Student: The target is the bacterial ATP synthase epsilon chain: MKTFQLDIVTPRQLFYSGPAEQLSFQSVDGSYGVLPGHEPTLTALSEGEVSFVVDGEWRYAVTSDGFVEIMPGYVRMLTMAAVRPEDIDAQRAQRAKERAQEQLKHQQNQQDYFRSQAALARALTRLKYARRKSS

The starting nanobody, numbered sequentially, is: QVQLQESGGGLVQAGGSLRLSCAASGRTFSIKIVGWFRQAPGTEREFVAAIDWSEGYAYYADSVKGRFTISIDKAKNTVYLQMNSLKPEDTAVYYCAALASIGGGGSYLYWGQGTQVTVSS

Predicted complex (target, then binder):
Amino acid sequence: MKTFQLDIVTPRQLFYSGPAEQLSFQSVDGSYGVLPGHEPTLTALSEGEVSFVVDGEWRYAVTSDGFVEIMPGYVRMLTMAAVRPEDIDAQRAQRAKERAQEQLKHQQNQQDYFRSQAALARALTRLKYARRKSS
Amino acid sequence: QVQLQESGGGLVQAGGSLRLSCAASGRTFSIKIVGWFRQAPGTEREFVAAIDWSEGYAYYADSVKGRFTISIDKAKNTVYLQMNSLKPEDTAVYYCAALASIGGGGSYLYWGQGTQVTVSS
């Protein structure tokens, strides 16, 4: 089965690194699809749903804006935030806990921190609607 | 529209340092992410580093981690790439790119003209 190397990278972590059979993401012109052997392309990543196939099974992420570097044997997706839809409630709970702990120590920056998380929350909300349409 | 002007390229000895600048003009309030890419002769353009315009989070290619630092001066609408411990394999044309909002909710990727970096052994 043909695959390409897929890396989904955020400032905090390597969200996914491994083989993929197929990738779909949101770009300036709507949904964009990638298969193995795709011609070299560098394009925009718009916040929203990303879907890809690993071992015949679909996997999903919600991402913010970024870049996608596409080559015949690999794709590198660079984004500010990425999360699996099934982990949304757990990740929200963990981030709320981390914010509360930081706020006990660093009360001056609370509004700036919430602004960053609000952007991710808006992207997650859009993903829920987008998944219903693409399914 | 967004216009990008790279500067700071040149010839440097291996082990040396060089600082690239990417000055943005036009609708700079619409910029979301600025990145650096490079292309050596006979190769495809590859990612080097990028920075989030509003919050300053940075991303690096594995080949440059620990040697290159990307930063932003919002007051000057300029993004910098500090390149330390340079190697001959870093020789390339370096391009600045900006992902920016356009009217109607979309985004567009703008490119600079490129600046040559040559690292001699």
């Amino acid at each position: 089965m043909k695959t390409f190397q897929l890396d989904i990278v955020t400032p905090r972590q390597l969200f996914y690194s491994g083989p993929a059979e197929q990738l779909s993401f949101q770009s300036v012109d709507g949904s964009y699809g990638v298969l193995p052997g795709h011609e070299p392309t560098l394009t925009a990543l718009s916040e929203g749903e990303v879907s890809f196939v690993v071992d015949g099974e679909w996997r999903y992420a919600v991402t913010s804006d970024g870049f996608v570097e596409i080559m015949p044997g690999y794709v590198r997706m660079l984004t500010m935030a990425a999360v699996r839809p099934e982990d949304i409630d757990a990740q929200r709970a963990q981030r709320a806990k981390e914010r509360a702990q930081e706020q006990l120590k660093h009360q001056q920056n609370q509004q700036d921190y919430f602004r960053s998380q609000a952007a991710l929350a808006r992207a997650l909300t859009r993903l829920k609607y987008a998944r219903r349409k693409s399914s | 529209q967004v216009q990008l002007q790279e500067s700071g390229g040149g010839l440097v000895q291996a082990g040396g340092s060089l600082r690239l600048s990417c000055a943005a003009s036009g609708r700079t309030f619409s910029i979301k992410i600025v990145g650096w890419f490079r292309q050596a002769p006979g190769t495809e353009r590859e990612f080097v580093a990028a920075i989030d315009w509003s919050e300053g989070y940075a991303y690096y290619a594995d080949s440059v981690k620990g040697r290159f630092t990307i930063s932003i001066d919002k007051a000057k609408n300029t993004v910098y790439l500090q390149m330390n411990s340079l190697k001959p394999e870093d020789t390339a044309v370096y391009y600045c790119a900006a992902l920016a909002s356009i009217g109607g909710g979309g985004s567009y990727l703008y490119w600079g003209q490129g600046t040559q970096v040559t690292v001699s052994s």

Tutor: All structures and binding effects discussed here come from prediction rather than measurement.

Student: What does Leu99→Phe do in the binder's CDR3?

Tutor: Leu99 has no reliable contacts, since the starting design cannot be docked with confidence. The mutation is predicted to impair binding. The placement stays uncertain, so contacts offer no explanation.

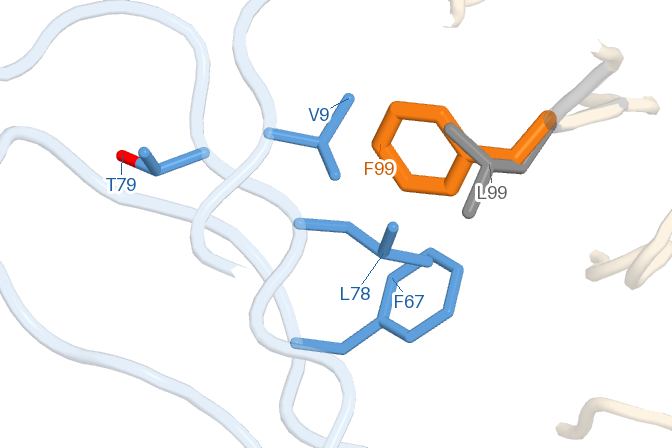
Leu99→Phe near target Phe67 and Leu78, with the old binder overlaid on the new pose (old side chain gray, new orange, target blue). Each close-up shows one of several predicted models, with close polar atoms joined by dashes; some don't hold up in repeat predictions, and the text doesn't count them.

Student: What about Leu99→Val?

Tutor: From the same uncertain start, the modelled interaction gets much stronger. A confident pose emerges, with Val99 against target Ala44 and Phe67. A short, branched side chain probably fits where leucine and phenylalanine are too large. This mutant becomes the parent sequence.

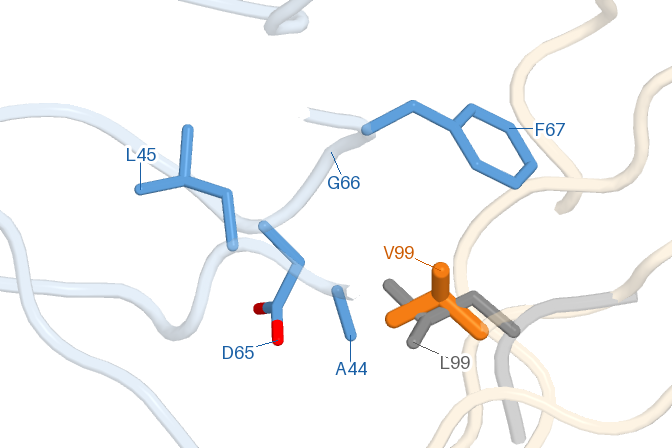
Leu99→Val with target Ala44, Asp65 and Phe67.

Student: And Leu109→Ile, also in CDR3?

Tutor: Leu109 rests on target Thr43 and Phe67. Predicted affinity is essentially unchanged, so leucine stays. Isoleucine loses Thr43 but keeps Phe67, perhaps the more important partner.

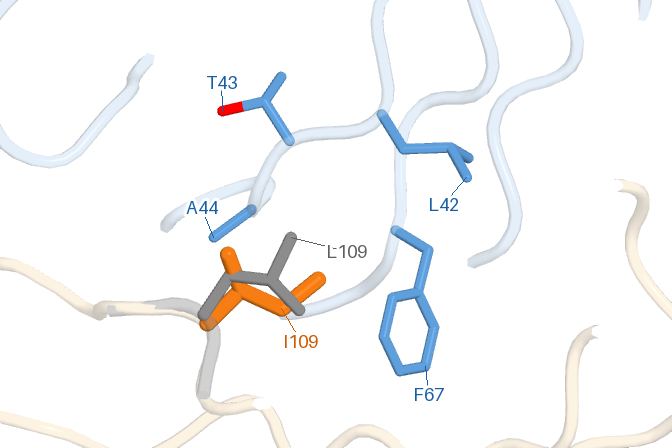
Leu109→Ile with target Thr43 and Phe67.

Student: How does Ala97→Val fare?

Tutor: Ala97, at the base of CDR3, contacts target Phe67. The mutation is expected to reduce affinity. Valine adds target Leu42, as does binder Leu109, but binder Phe37 leaves Phe67 and binder Ser107 loses its backbone hydrogen bond to target Ser46. The extra bulk seems to displace neighbouring contacts.

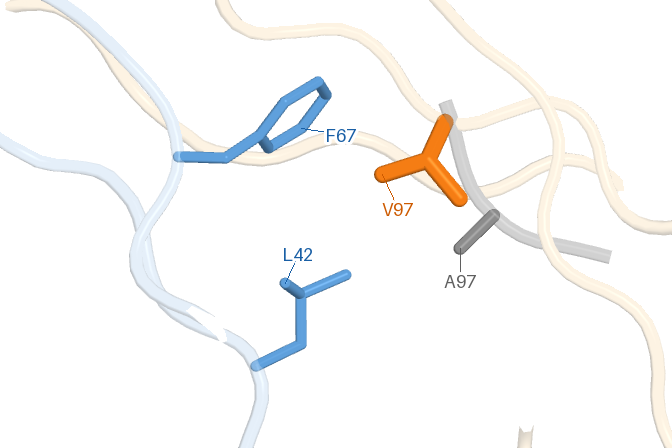
Ala97→Val with target Leu42 and Phe67.

Student: In CDR1, what happens with Lys32→Arg?

Tutor: Lys32 lies against target Asp65. The predicted effect is about neutral, and lysine is retained. Arginine makes the same contact, so either long, positive side chain appears to suit this acidic neighbour.

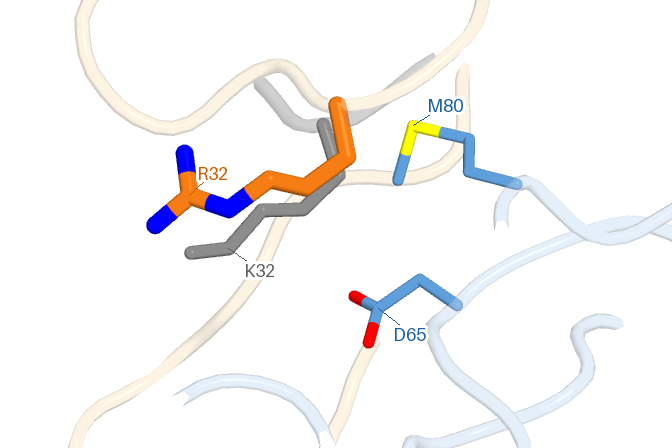
Lys32→Arg with target Asp65 and Met80.

Student: And Gly35→Trp?

Tutor: Gly35, in CDR1, only grazes target Phe67. This mutant is predicted to bind far more weakly. No reliable pose remains, plausibly because tryptophan needs the space that Phe67 occupies.

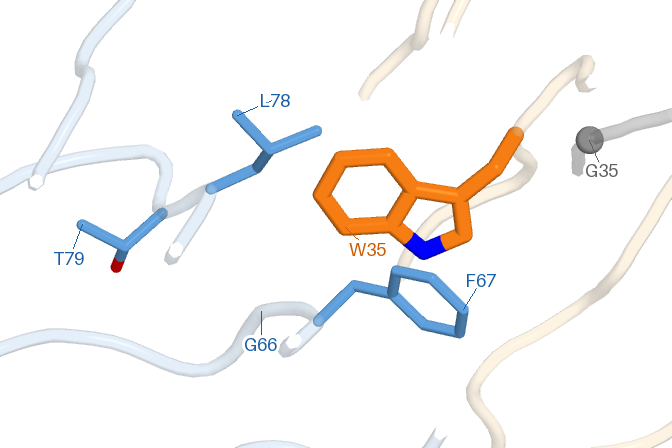
Gly35→Trp with target Gly66, Phe67 and Leu78.

Student: Suppose CDR3 takes Ala97→Arg, Ile102→Phe, Ser107→Trp and Leu109→Phe together?

Tutor: On the target, Ala97 touches Phe67, Ile102 brushes Val28, Ser107 hydrogen-bonds to Ser46 and Asp65, and Leu109 meets Thr43 and Phe67. The predicted effect is strongly negative. The binder docks differently: Arg97 forms salt bridges with target Asp65 and Asp112, Trp107 moves to the patch around target Pro11, Phe109 spans target Gly66, Phe67, Thr79 and Met80, and Phe102 has no stable partner. The added bulk may prevent the earlier fit, though no single mutation can be blamed.

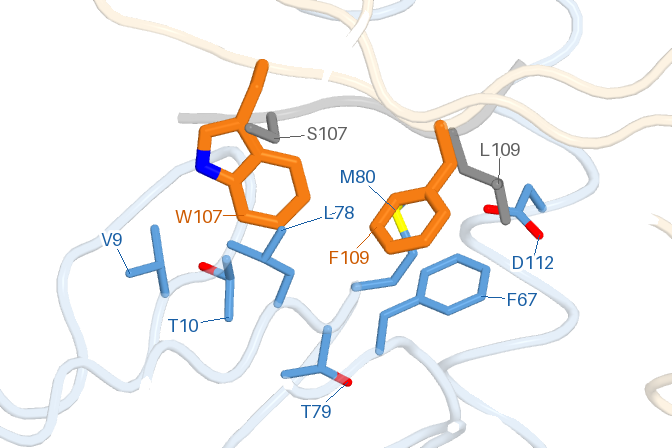
Leu109→Phe and Ser107→Trp with target Val9, Phe67 and Met80, the old binder overlaid on the new pose.

Student: What does Tyr59→Ser do in CDR2?

Tutor: Tyr59 covers target Thr10, Pro11, Thr79 and Met80 and hydrogen-bonds to the Thr79 backbone. The modelled interaction gets weaker. Serine keeps only Pro11; despite its hydroxyl, it is probably too short to replace the ring's packing or reach that backbone.

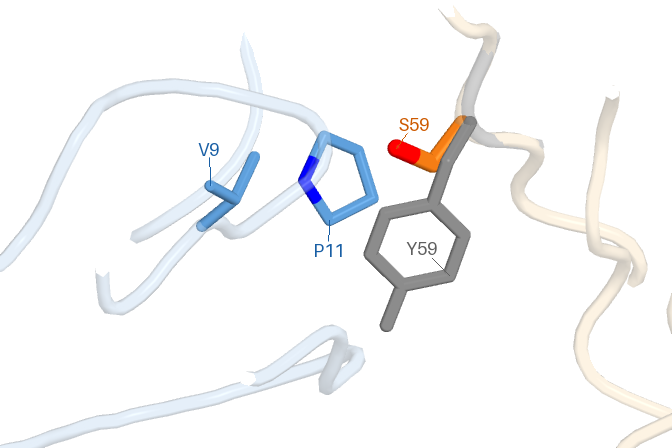
Tyr59→Ser with target Val9 and Pro11, the old binder overlaid on the new pose.

Student: And Tyr108→Ile in CDR3?

Tutor: Tyr108 leans on target Val28. Isoleucine is predicted to impair binding. It still touches Val28, while binder Glu55 and Tyr57 gain target Met80 and binder Leu109 gains target Leu42, so the contacts leave the loss unexplained.

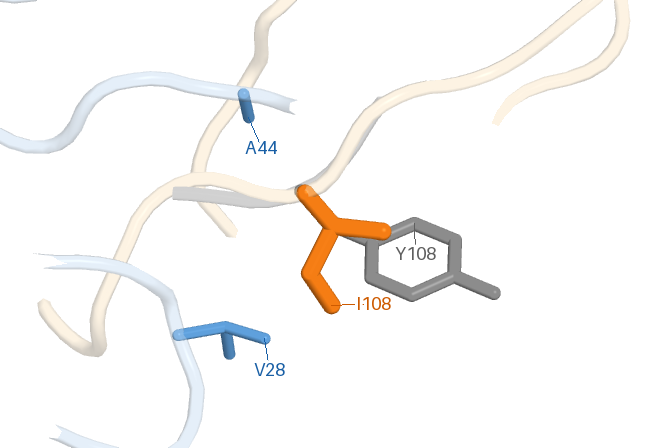
Tyr108→Ile with target Val28 and Ala44.

Student: What about Gly105→Asp in the same loop?

Tutor: Gly105 just skims target Ser46. The mutation is expected to reduce affinity. Aspartate finds no lasting partner, and its charge may be unwelcome near target Glu47 and Asp65.

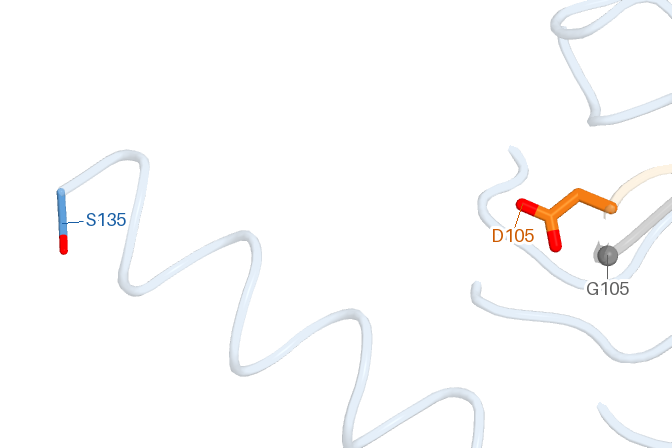
Gly105→Asp with target Ser135.

Student: How about combining Tyr57→Arg, Tyr59→His, Gly106→Asp and Ser107→Gly?

Tutor: In CDR2, Tyr57 sits on target Pro11, and Tyr59 holds the patch around Pro11 and Thr79. In CDR3, Gly106 grazes target Ser46, and Ser107 bonds to Ser46 and Asp65. Together the mutations are predicted to impair binding severely. The pose becomes unreliable, perhaps because both loops are disturbed at once, but their shares cannot be separated.

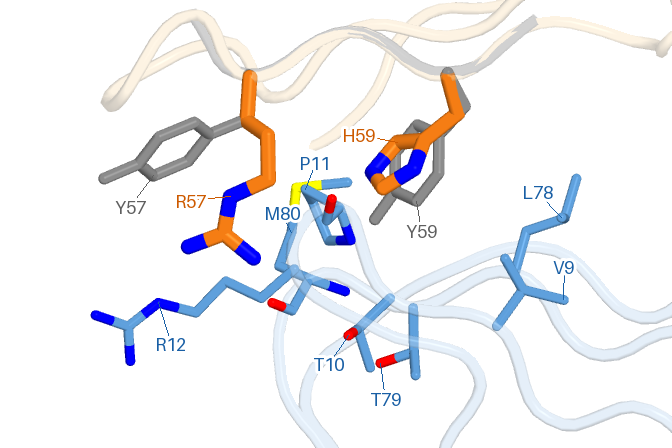
Tyr59→His and Tyr57→Arg with target Pro11, Thr79 and Met80, the mutant overlaid on the earlier pose.

Student: What does Gly105→Leu do?

Tutor: Glycine, again, has only slight contact with target Ser46. The modelled interaction hardly changes, so the parent sequence stands. Leucine merely brushes target Val28. Its tolerance suggests that aspartate's problem is charge rather than size.

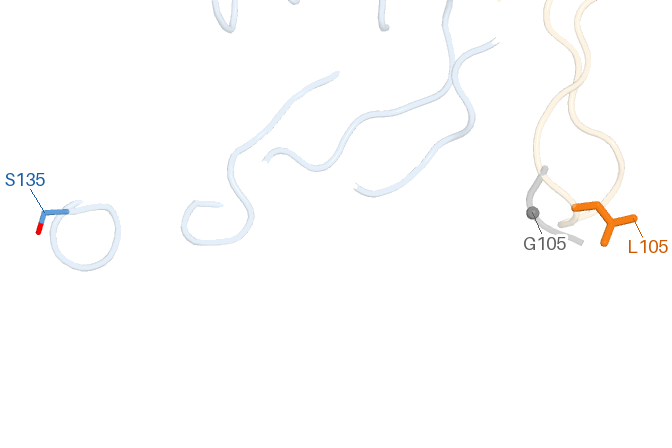
Gly105→Leu with target Ser135.

Student: And Asp52→Ser with Gly104→Arg, Gly106→Arg and Ser107→Ala?

Tutor: Asp52, in CDR2, contacts target Met80. Gly104 has no steady partner, Gly106 skims target Ser46, and Ser107 bonds to Ser46 and Asp65. This combination is expected to enhance affinity and becomes the parent sequence. Ser52 keeps Met80, Arg104 remains unengaged, and Arg106 lightly touches target Val28 and Ser46. Ala107 preserves the backbone bond to Ser46 but loses the bond to Asp65. A more positive binder may suit the nearby acidic residues, although no new salt bridge appears and no mutation can be credited alone.

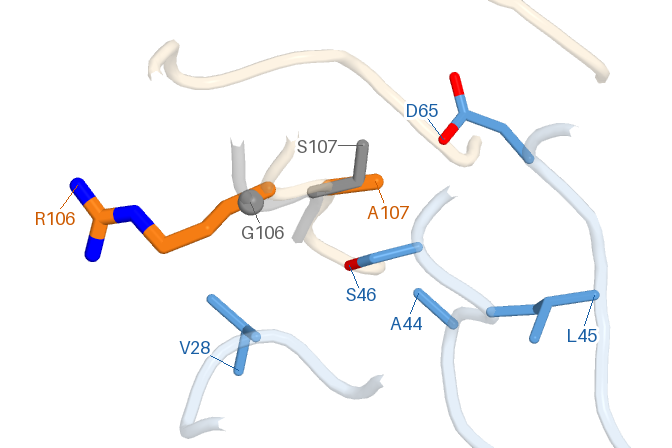
Ser107→Ala and Gly106→Arg with target Val28, Ser46 and Asp65.

Student: What happens with Tyr108→Arg?

Tutor: Tyr108 still rests on target Val28. The predicted effect is negative. Arginine keeps that contact, as isoleucine does, which suggests that tyrosine's flat ring packs or supports the loop in a way neither can.

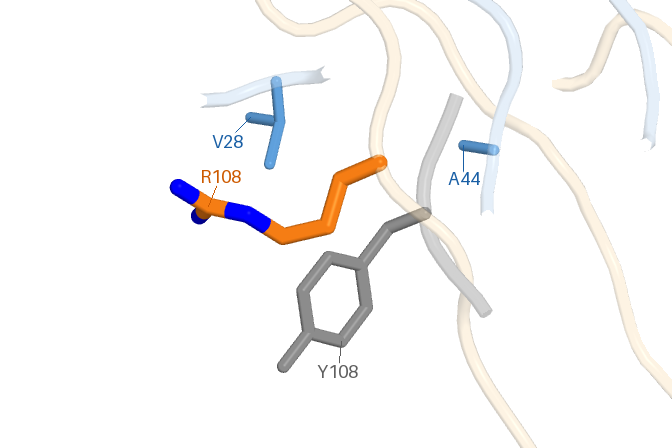
Tyr108→Arg with target Val28 and Ala44.

Student: And Ala58→Thr in CDR2?

Tutor: Ala58 makes no consistent contact with the target. The mutant is predicted to bind more tightly and is carried forward. Threonine makes none either, so contacts don't explain the gain. Its preference for extended backbones might steady neighbouring Tyr57 and Tyr59.

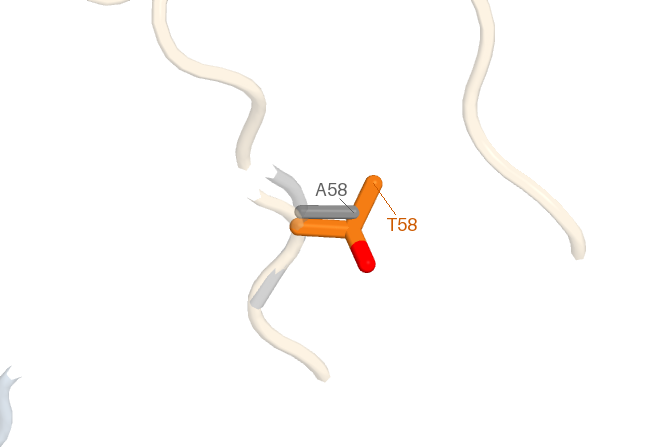
Ala58→Thr, with no target residue close enough to draw.

Student: What about Ile33→Val, Glu55→Phe, Tyr59→Trp and Arg106→Thr together?

Tutor: Ile33, in CDR1, contacts target Gly66 and Phe67, and Glu55, in CDR2, grazes target Met80. Tyr59 now covers target Val9, Pro11 and Leu78 and bonds to the Thr79 backbone, while Arg106 brushes target Val28 and Ser46. The modelled interaction gets much weaker. Binder Phe55, Tyr57 and Trp59 gather on Met80, and Thr106 settles on Val28, but Val33 loses Gly66, and Trp59 loses Val9 and the hydrogen bond. Those losses may outweigh the new packing, though the individual effects are unresolved.

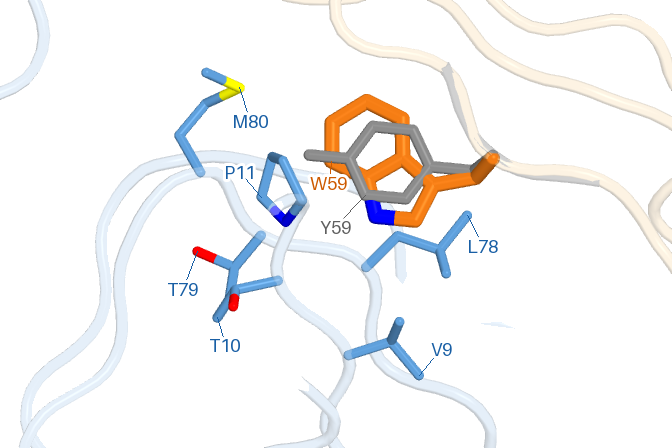
Tyr59→Trp with target Val9, Pro11 and Thr79, the old binder overlaid on the new pose.

Student: Which design comes out best overall?

Tutor: The one carrying Asp52→Ser, Ala58→Thr, Leu99→Val, Gly104→Arg, Gly106→Arg and Ser107→Ala, predicted to bind far more tightly than the start, with a confident interface: QVQLQESGGGLVQAGGSLRLSCAASGRTFSIKIVGWFRQAPGTEREFVAAISWSEGYTYYADSVKGRFTISIDKAKNTVYLQMNSLKPEDTAVYYCAAVASIGRGRAYLYWGQGTQVTVSS

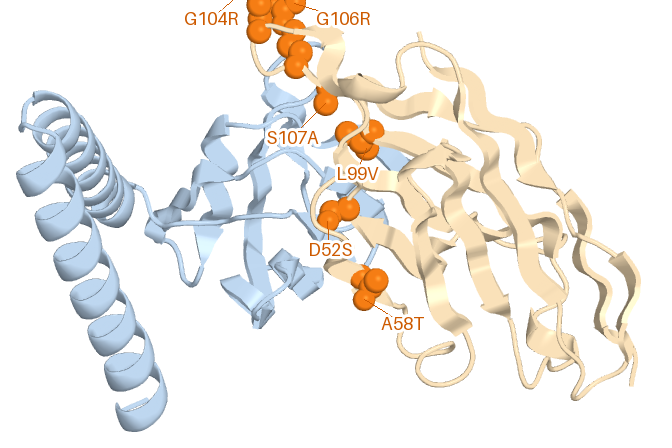
The final complex, target pale blue and binder pale orange, with mutated side chains as orange spheres.

Student: So what does this target want from a binder?

Tutor: The predictions favor a close hydrophobic fit around target Phe67, supplied by binder Ile33, Phe37, Ala97, Val99 and Leu109. Position 99 does best with valine, 35 and 97 should stay small, and 109 accepts leucine or isoleucine. Framework residues extend the interface: binder Phe37, Arg45 and Trp111 meet target Leu42, and the backbone of binder Phe47 bonds to target Glu69.

Around that core, they favor tyrosine at binder 59 for the Pro11 patch and Thr79 backbone, tyrosine at 108 against target Val28, threonine at 58, and lysine or arginine at 32 beside target Asp65. The backbone bond from binder 107 to target Ser46 looks worth preserving. They disfavor crowding Phe67, replacing either of those tyrosines and placing aspartate at 105, and extra contacts alone do not guarantee tighter predicted binding.